# Antibody mutations at the surface of a MoaF-like protein

The surface this antibody Fv covers on the MoaF-like domain-containing protein from Comamonas has two parts: strands bearing aromatic side chains, and an adjoining acidic loop with a phenylalanine in its midst. Every structure and verdict on binding here comes from prediction, not measurement.

Target sequence: MHYTGALLGREAVIQFPESTAQVRYSVRGDLHWCVTDKNGNVTQGNERLSYLQLSDTLHFLNWIEKTGFTVSQVIDTENGTVKAFWSYADEFSERGHRASMFVDGTFHFV

Starting antibody: VH: EVQLVQSGAEVKKPGSSVKVSCKASGGIFKYFYASWVRQAPGQGLEWMGGINFSSDTANYAQKFQGRVTITADESTSTAYMELSSLRSEDTAVYYCARWSYLGRELRISWGQGTLVTVSS VL: NFMLTQPHSVSESPGKTVTISCTRSSGIFRSNTAYWYQQRPGSAPTTVIYRNSFRQSGVPDRFSGSIDSSSNSASLTISGLKTEDEADYYCQSFDSSLRGFVFGGGTKLTVL

Here is the predicted structure of the unmutated complex.
């Protein structure tokens, strides 16, 4: 599967309840992300995407960060929505030492 | 930057109880665990127990089981540790350490410490 | 329950490399279970290494952590030693079956 979808080569903003993400999807299928929290703290990273365009408007993006933080998300470019499943390490969890959450957001191209 | 601020030093009599607070400020994120650690004068660090914020579940070192209670208040971002039936050997600096994700990175932050002196 | 054993003290000259060991008395060091803290005199601890080998943000890259399965030990390595590295260093390990932590006894690092 080649990375051939509407997101490649584009920049976007994703608004989550607690933060704002500026994202850039390279033509090579890499993700560059920069997250600003409510207090103005900025973090950023670079990831290799597993990207599958599901329809003209639905995009399925997945990646695993160096720390094991894992994101699966569906972006709806028609309605400007994001639904994301975040999984992260949690030593106290009885589910393989992982915890997770669903996060909803909004999406728009820059 | 995440800041953890603990309540002030206390002087207690044997047999009484002390409750130490640890409030987080200055960061986004969800703290998912708080740990309490003490250090007697001239000694090393000793884990007392901790609490998982999402499950509100506390676990304690066997040495302190029955004497320590750890609680959390998510609305104020504050964890508490209460130690009862105080003895002179409980004289120590009590630290909180809080585990959270700052963006995508785990951060383990430490409070400044609270001196508890138990003297007759 | 298990114990973590550290050397009581180590010393080395500025610019050199030191390794502080942390050996587990029972069970095996698993992935993501070793933590390292620095405590300077009169100060609260600070986090150096989490989950075996990740440096906490702001920690110089001359600090590194590792696990050695053959000796069932974790190690903190400090290269290019500076006088400000003089401190006590504590290892800690999490036991998921007991849902608890154990600290090592601490190692006093002297930089001569």

Numbering runs sequentially along each chain, not by an antibody scheme. Binder residues are marked heavy or light, and the parent is the best design so far.

## The acidic loop and neighbouring strands

Problem: What does heavy W99Y with light R51G do to the starting antibody?

Solution: The mutant is expected to be a weaker binder, so the parent stays. In the parent, light Arg51 lies against target Ala89 and forms a salt bridge with target Glu91, which heavy Trp99 only grazes. The mutant cannot be placed reliably. Losing the charge pair is a plausible cause, though neither mutation is tested alone.

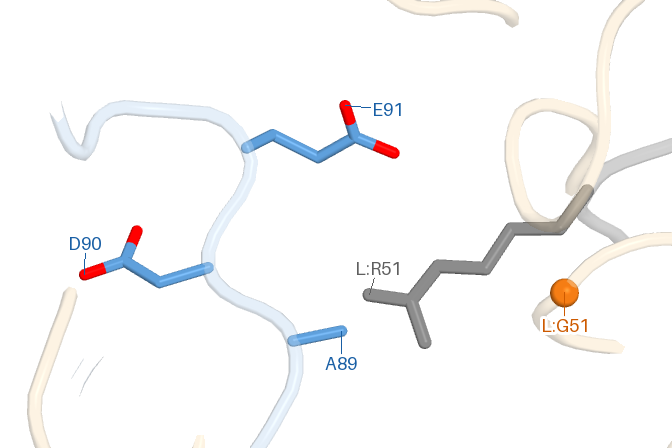
Light R51G is shown near target Ala89, Asp90 and Glu91, with the old side chain gray, the new one orange and target residues blue. Dashes in these pictures mark polar contacts in a single prediction; only those that persist from model to model count as bonds in the text.

Problem: How does heavy F32M/Y33W/Y101F/R104E fare?

Solution: By the model, it is less likely to bind, and it is dropped. The parent's heavy Phe32 meets target Asp90, heavy Tyr33 meets target Phe92, and heavy Tyr101 rests on target Phe69 and Tyr88 while hydrogen-bonding to the target Ala89 backbone. Heavy Arg104 pairs with target Glu65. No dependable complex emerges for the mutant, but glutamate could repel Glu65, and phenylalanine lacks tyrosine's hydroxyl.

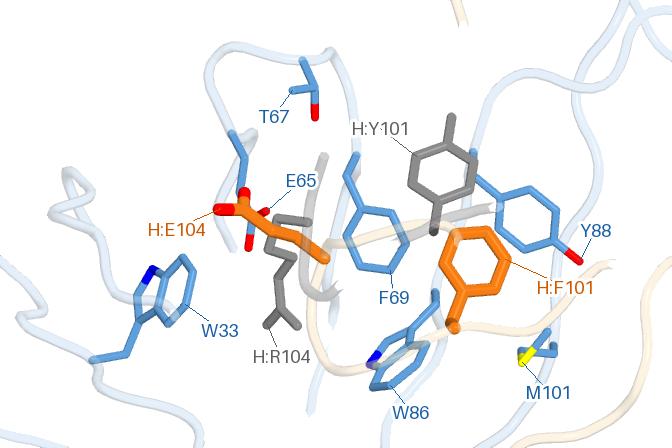
Heavy R104E/Y101F is shown with target Trp33, Glu65, Phe69 and Tyr88.

Problem: What follows from light R30G/F94L?

Solution: Predicted binding is about the same, and the parent is kept. Light Leu94 retains the phenylalanine's contact with target Glu91 but not with Phe92, suggesting that this ring is dispensable. Light position 30 has no lasting contact in either form.

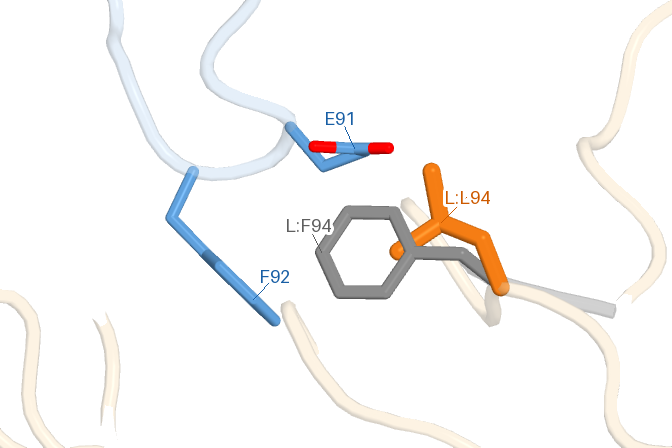
Light F94L appears beside target Glu91 and Phe92.

Problem: How does heavy N52V with light F101H compare?

Solution: A weaker binder is expected, so neither mutation is kept. In the parent, heavy Asn52 brushes target Asp90 and Phe92, while light Phe101 sits against Phe92. The mutant's placement is uncertain. A more polar histidine may suit that nonpolar ring poorly, although the valine could also matter.

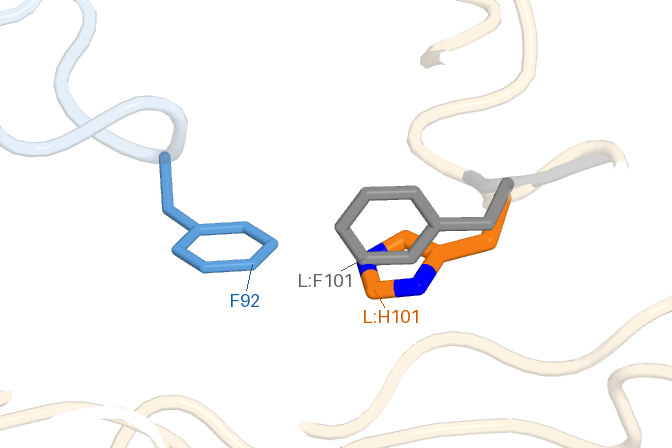
Light F101H, overlaid on the parent's pose, is shown with target Phe92.

## Around the first heavy-chain loop

Problem: What is the effect of heavy I28V with light R30Y?

Solution: The model finds it about as likely to bind, and the parent remains. Heavy Val28 gives up isoleucine's marginal contact with target Glu18, and light Tyr30, like the arginine it replaces, finds no steady partner.

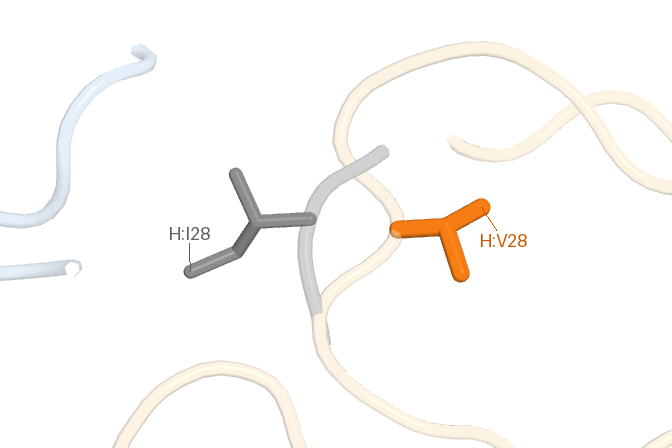
Heavy I28V is shown with the parent overlaid on the new pose and no target residue near enough to draw.

Problem: What happens with heavy F32L/L102I?

Solution: This mutant is expected to be a much stronger binder and becomes the parent. Heavy Leu32 keeps the contact with target Asp90 and adds target Phe92, while heavy Ile102 loses a faint touch on target Thr43. Heavy Phe29 also settles against target Trp86 and Met101. The smaller, branched leucine may let its loop seat better, but the credit belongs to the pair.

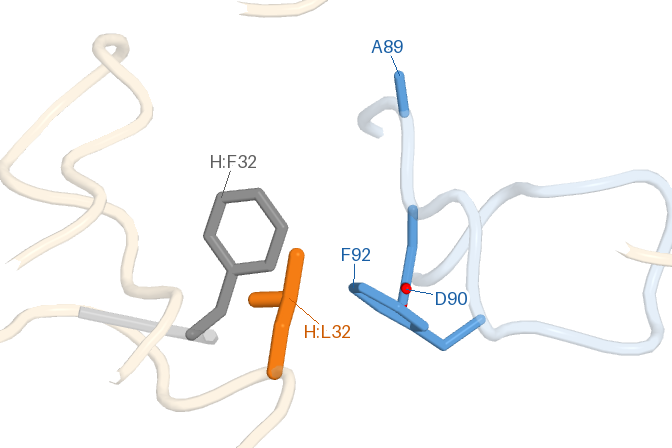
Heavy F32L is drawn with target Ala89, Asp90 and Phe92.

Problem: Where does heavy F29M/R104F/L106Y with light F101D lead?

Solution: It is far less likely to bind, by the model, and is discarded. It alters heavy Phe29 on target Trp86 and Met101, heavy Arg104 at target Glu65, heavy Leu106 at the fringe of target Glu91, and light Phe101 on target Phe92. Without a reliable structure, the suspects are the missing salt bridge and an aspartate placed beside a nonpolar ring in an acidic loop.

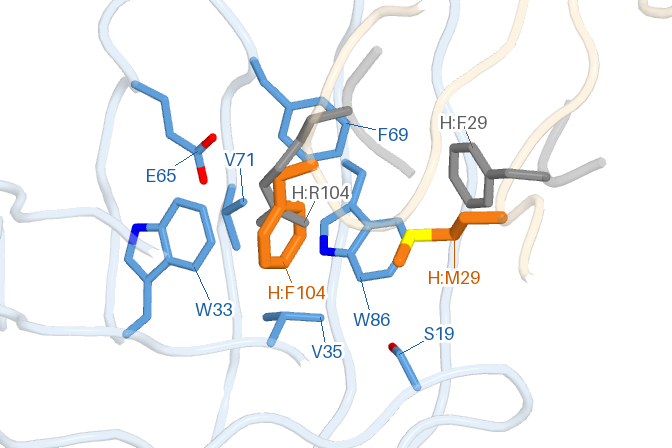
Heavy R104F/F29M is shown with target Trp33, Glu65, Phe69 and Trp86.

## Target His97 and Glu65

Problem: What does light S96D do alone?

Solution: The model rates it more likely to bind, and it is carried forward. The parent's light Ser96 only skims target His97, whereas aspartate lies against it and makes a hydrogen bond. A carboxylate probably offers histidine a better partner than a short hydroxyl side chain. Heavy Arg104 loses some packing against target Glu65 but keeps the salt bridge.

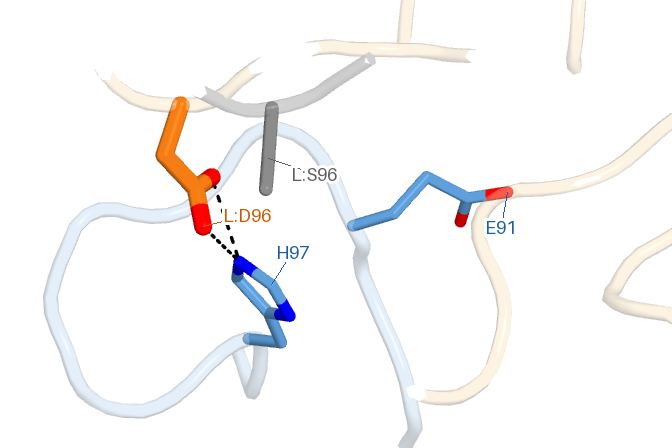
Light S96D appears with target Glu91 and His97.

Problem: How does heavy R104F with light N32R perform?

Solution: A much weaker binder is expected, and the parent stands. Heavy Phe104 touches target Trp33, Trp63, Glu65, Phe69, Val71 and Trp86, but cannot form arginine's salt bridge. Light Arg32 trades a slight contact with target Glu91 for a hydrogen bond to the target Thr67 backbone. The antibody shifts, moving heavy Leu32 from target Asp90 and Phe92 to Tyr88. The new contacts apparently fail to repay those lost.

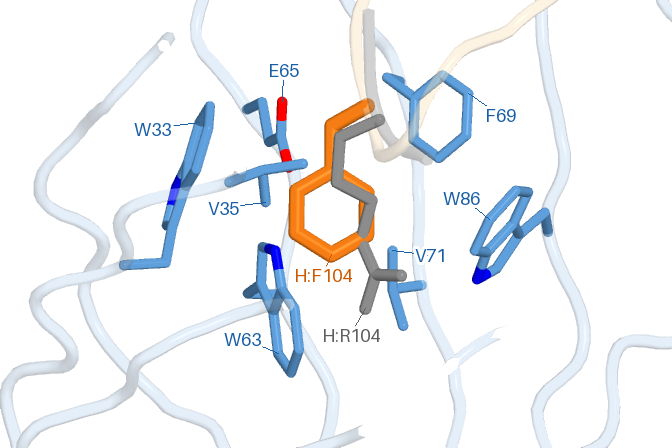
Heavy R104F, with the parent overlaid on the new pose, is shown among target Trp33, Trp63, Glu65, Phe69 and Trp86.

## The aromatic face around target Tyr88

Problem: What comes of heavy L32V/Y101H with light S31D/F94W?

Solution: Binding is far less likely, by the model, so the parent stays. Heavy Val32 keeps target Phe92 but loses Asp90. Heavy His101 keeps target Tyr88 but loses Phe69 and the Ala89 backbone bond. Light Trp94 adds a hydrogen bond to the target Glu91 backbone, and light position 31 remains unengaged. The shorter heavy-chain side chains may lack the necessary reach.

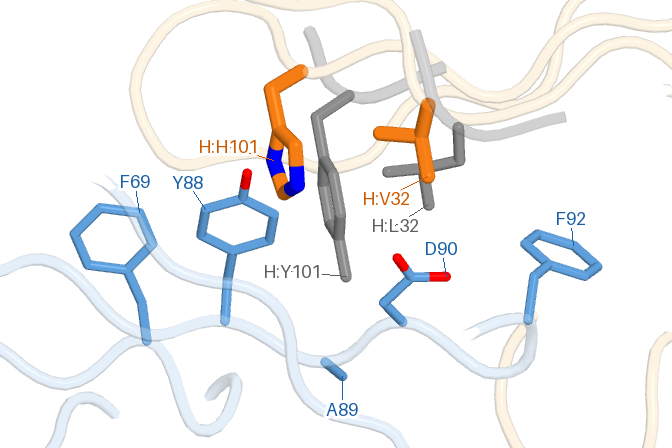
Heavy L32V/Y101H is drawn with target Phe69, Tyr88, Ala89, Asp90 and Phe92.

Problem: How does heavy K30I/Y31V/E105R with light R99K fare?

Solution: It is expected to be a stronger binder and takes over as parent. Heavy Lys30 reaches target Tyr88, whereas isoleucine also covers target Phe69 and Met101, a plausible match for this nonpolar patch. Heavy Leu32 gains target Tyr88 as heavy Phe29 leaves target Met101. Light Lys99 preserves the salt bridge to target Glu94, giving up arginine's packing there and its bond to the target Phe92 backbone. Heavy positions 31 and 105 make no steady contact before or after, and no mutation can be credited alone.

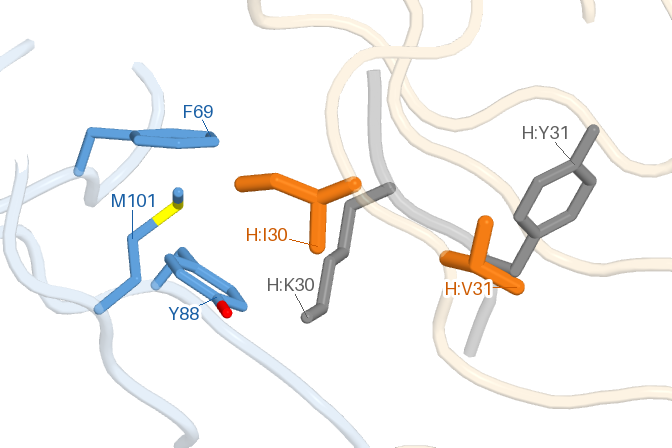
Heavy K30I/Y31V appears with target Phe69, Tyr88 and Met101.

Problem: What results from heavy I30L/R104K with light F94R/F101L?

Solution: The model makes this mutant less likely to bind, and it is set aside. Heavy Leu30 loses target Phe69, heavy Lys104 keeps the salt bridge but loses target Trp33, and light Leu101 scarcely reaches target Phe92. Light Arg94 stays on Phe92 and adds a bond to the target Glu91 backbone. Preserving charge or hydrophobicity seems insufficient when shape changes.

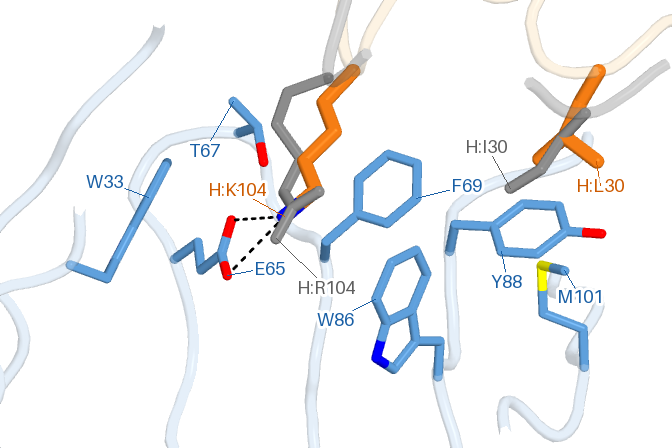
Heavy R104K/I30L is shown with target Trp33, Glu65, Phe69, Tyr88 and Met101.

## Target Phe92 and the heavy-chain rim

Problem: What does heavy F29A/Y33L change?

Solution: An about equally strong binder is expected, and the parent is retained. Heavy Leu33 lies against target Phe92 as the tyrosine does, so a ring seems optional here. Heavy Phe29 has no persistent contact in this parent, nor does its replacement.

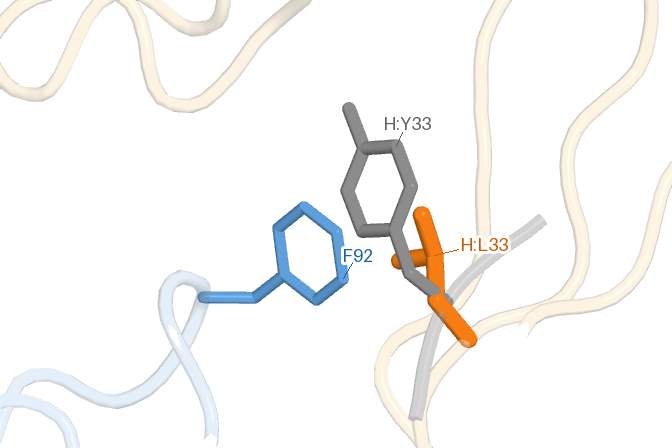
Heavy Y33L is drawn beside target Phe92.

Problem: How does heavy N52Y/R104L compare?

Solution: It is much less likely to bind, by the model, and is not kept. Heavy Tyr52 rests on target Phe92 but forfeits asparagine's hydrogen bond to that residue's backbone. Heavy Leu104 touches target Phe69 and Trp86, losing Trp33, Thr67 and the Glu65 salt bridge. Both mutations exchange polar interactions for packing, which may explain the decline.

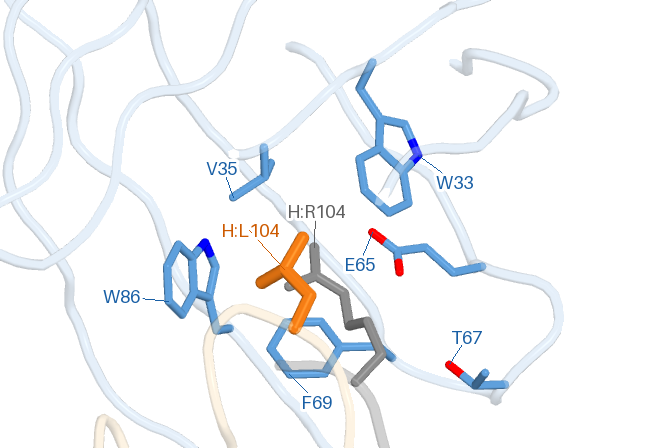
Heavy R104L is shown among target Trp33, Glu65, Thr67, Phe69 and Trp86.

Problem: What does heavy W99L do alone?

Solution: The mutant is expected to be a far weaker binder, so the tryptophan stays. Both side chains contact target Phe92, and the local contacts do not explain the result. Elsewhere, heavy Arg104 leaves target Thr67 and light Asp96 loses its hydrogen bond to target His97. The large indole may brace the surrounding loops.

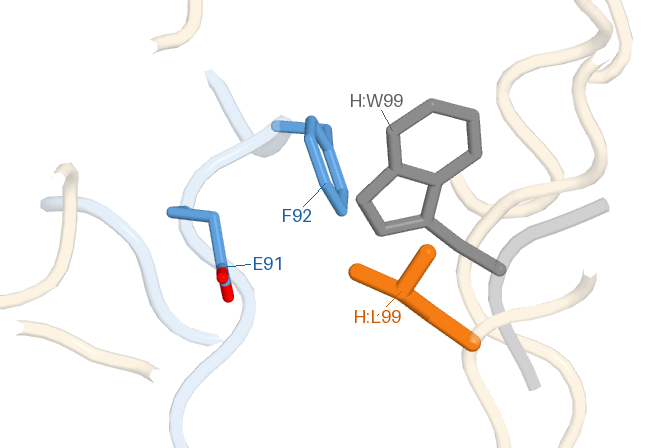
Heavy W99L appears with target Glu91 and Phe92.

Problem: What does heavy F29A do alone?

Solution: The modelled likelihood of binding is about unchanged, and the parent stays. Neither side chain holds a steady target contact, suggesting that the ring contributes little in this parent.

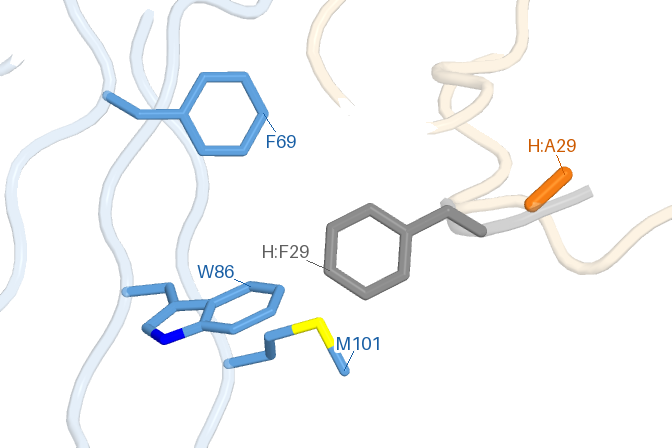
Heavy F29A is drawn with target Phe69, Trp86 and Met101.

## The whole interface

The best design carries heavy K30I/Y31V/F32L/E105R and light S96D/R99K. It is expected to be a much stronger binder than the starting antibody, with moderate confidence in its predicted interface.

Final antibody: VH: EVQLVQSGAEVKKPGSSVKVSCKASGGIFIVLYASWVRQAPGQGLEWMGGINFSSDTANYAQKFQGRVTITADESTSTAYMELSSLRSEDTAVYYCARWSYIGRRLRISWGQGTLVTVSS VL: NFMLTQPHSVSESPGKTVTISCTRSSGIFRSNTAYWYQQRPGSAPTTVIYRNSFRQSGVPDRFSGSIDSSSNSASLTISGLKTEDEADYYCQSFDDSLKGFVFGGGTKLTVL

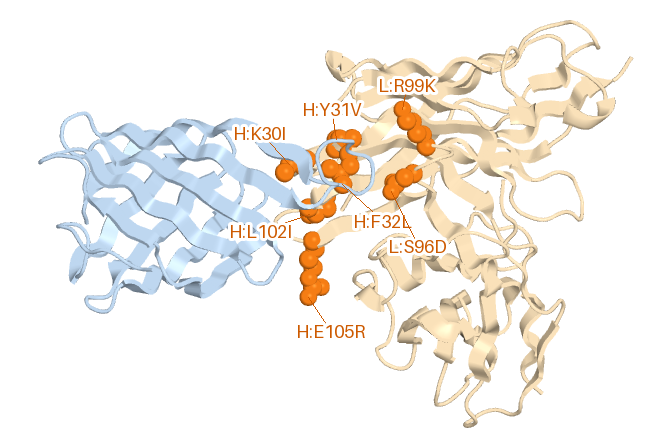
The final complex is shown with the target pale blue, the binder pale orange and side chains that differ from the start as orange spheres.

On the target's strands, the predictions favor heavy Ile30 across Phe69, Tyr88 and Met101, and heavy Tyr101 spanning those rings and the target Ala89 backbone. They also favor heavy Arg104, which combines a salt bridge to target Glu65 with aromatic contacts. Every mutant replacing it fares worse, though each carries other mutations.

Around target Phe92, they favor a nonpolar enclosure of heavy Leu32, heavy Trp99 and light Phe101, with heavy Asn52 bonding to the backbone. Leucine appears acceptable at heavy 33 and light 94. The loop's polar side chains call for complementary partners: light Arg51 and Tyr35 for target Glu91, a positive charge at light 99 for target Glu94, and light Asp96 for target His97, which light Arg30 also engages in the final design.

The predictions argue against shrinking heavy Trp99 and, less directly, against replacing light Phe101 or heavy Tyr101, or trading salt bridges for extra hydrophobic contact.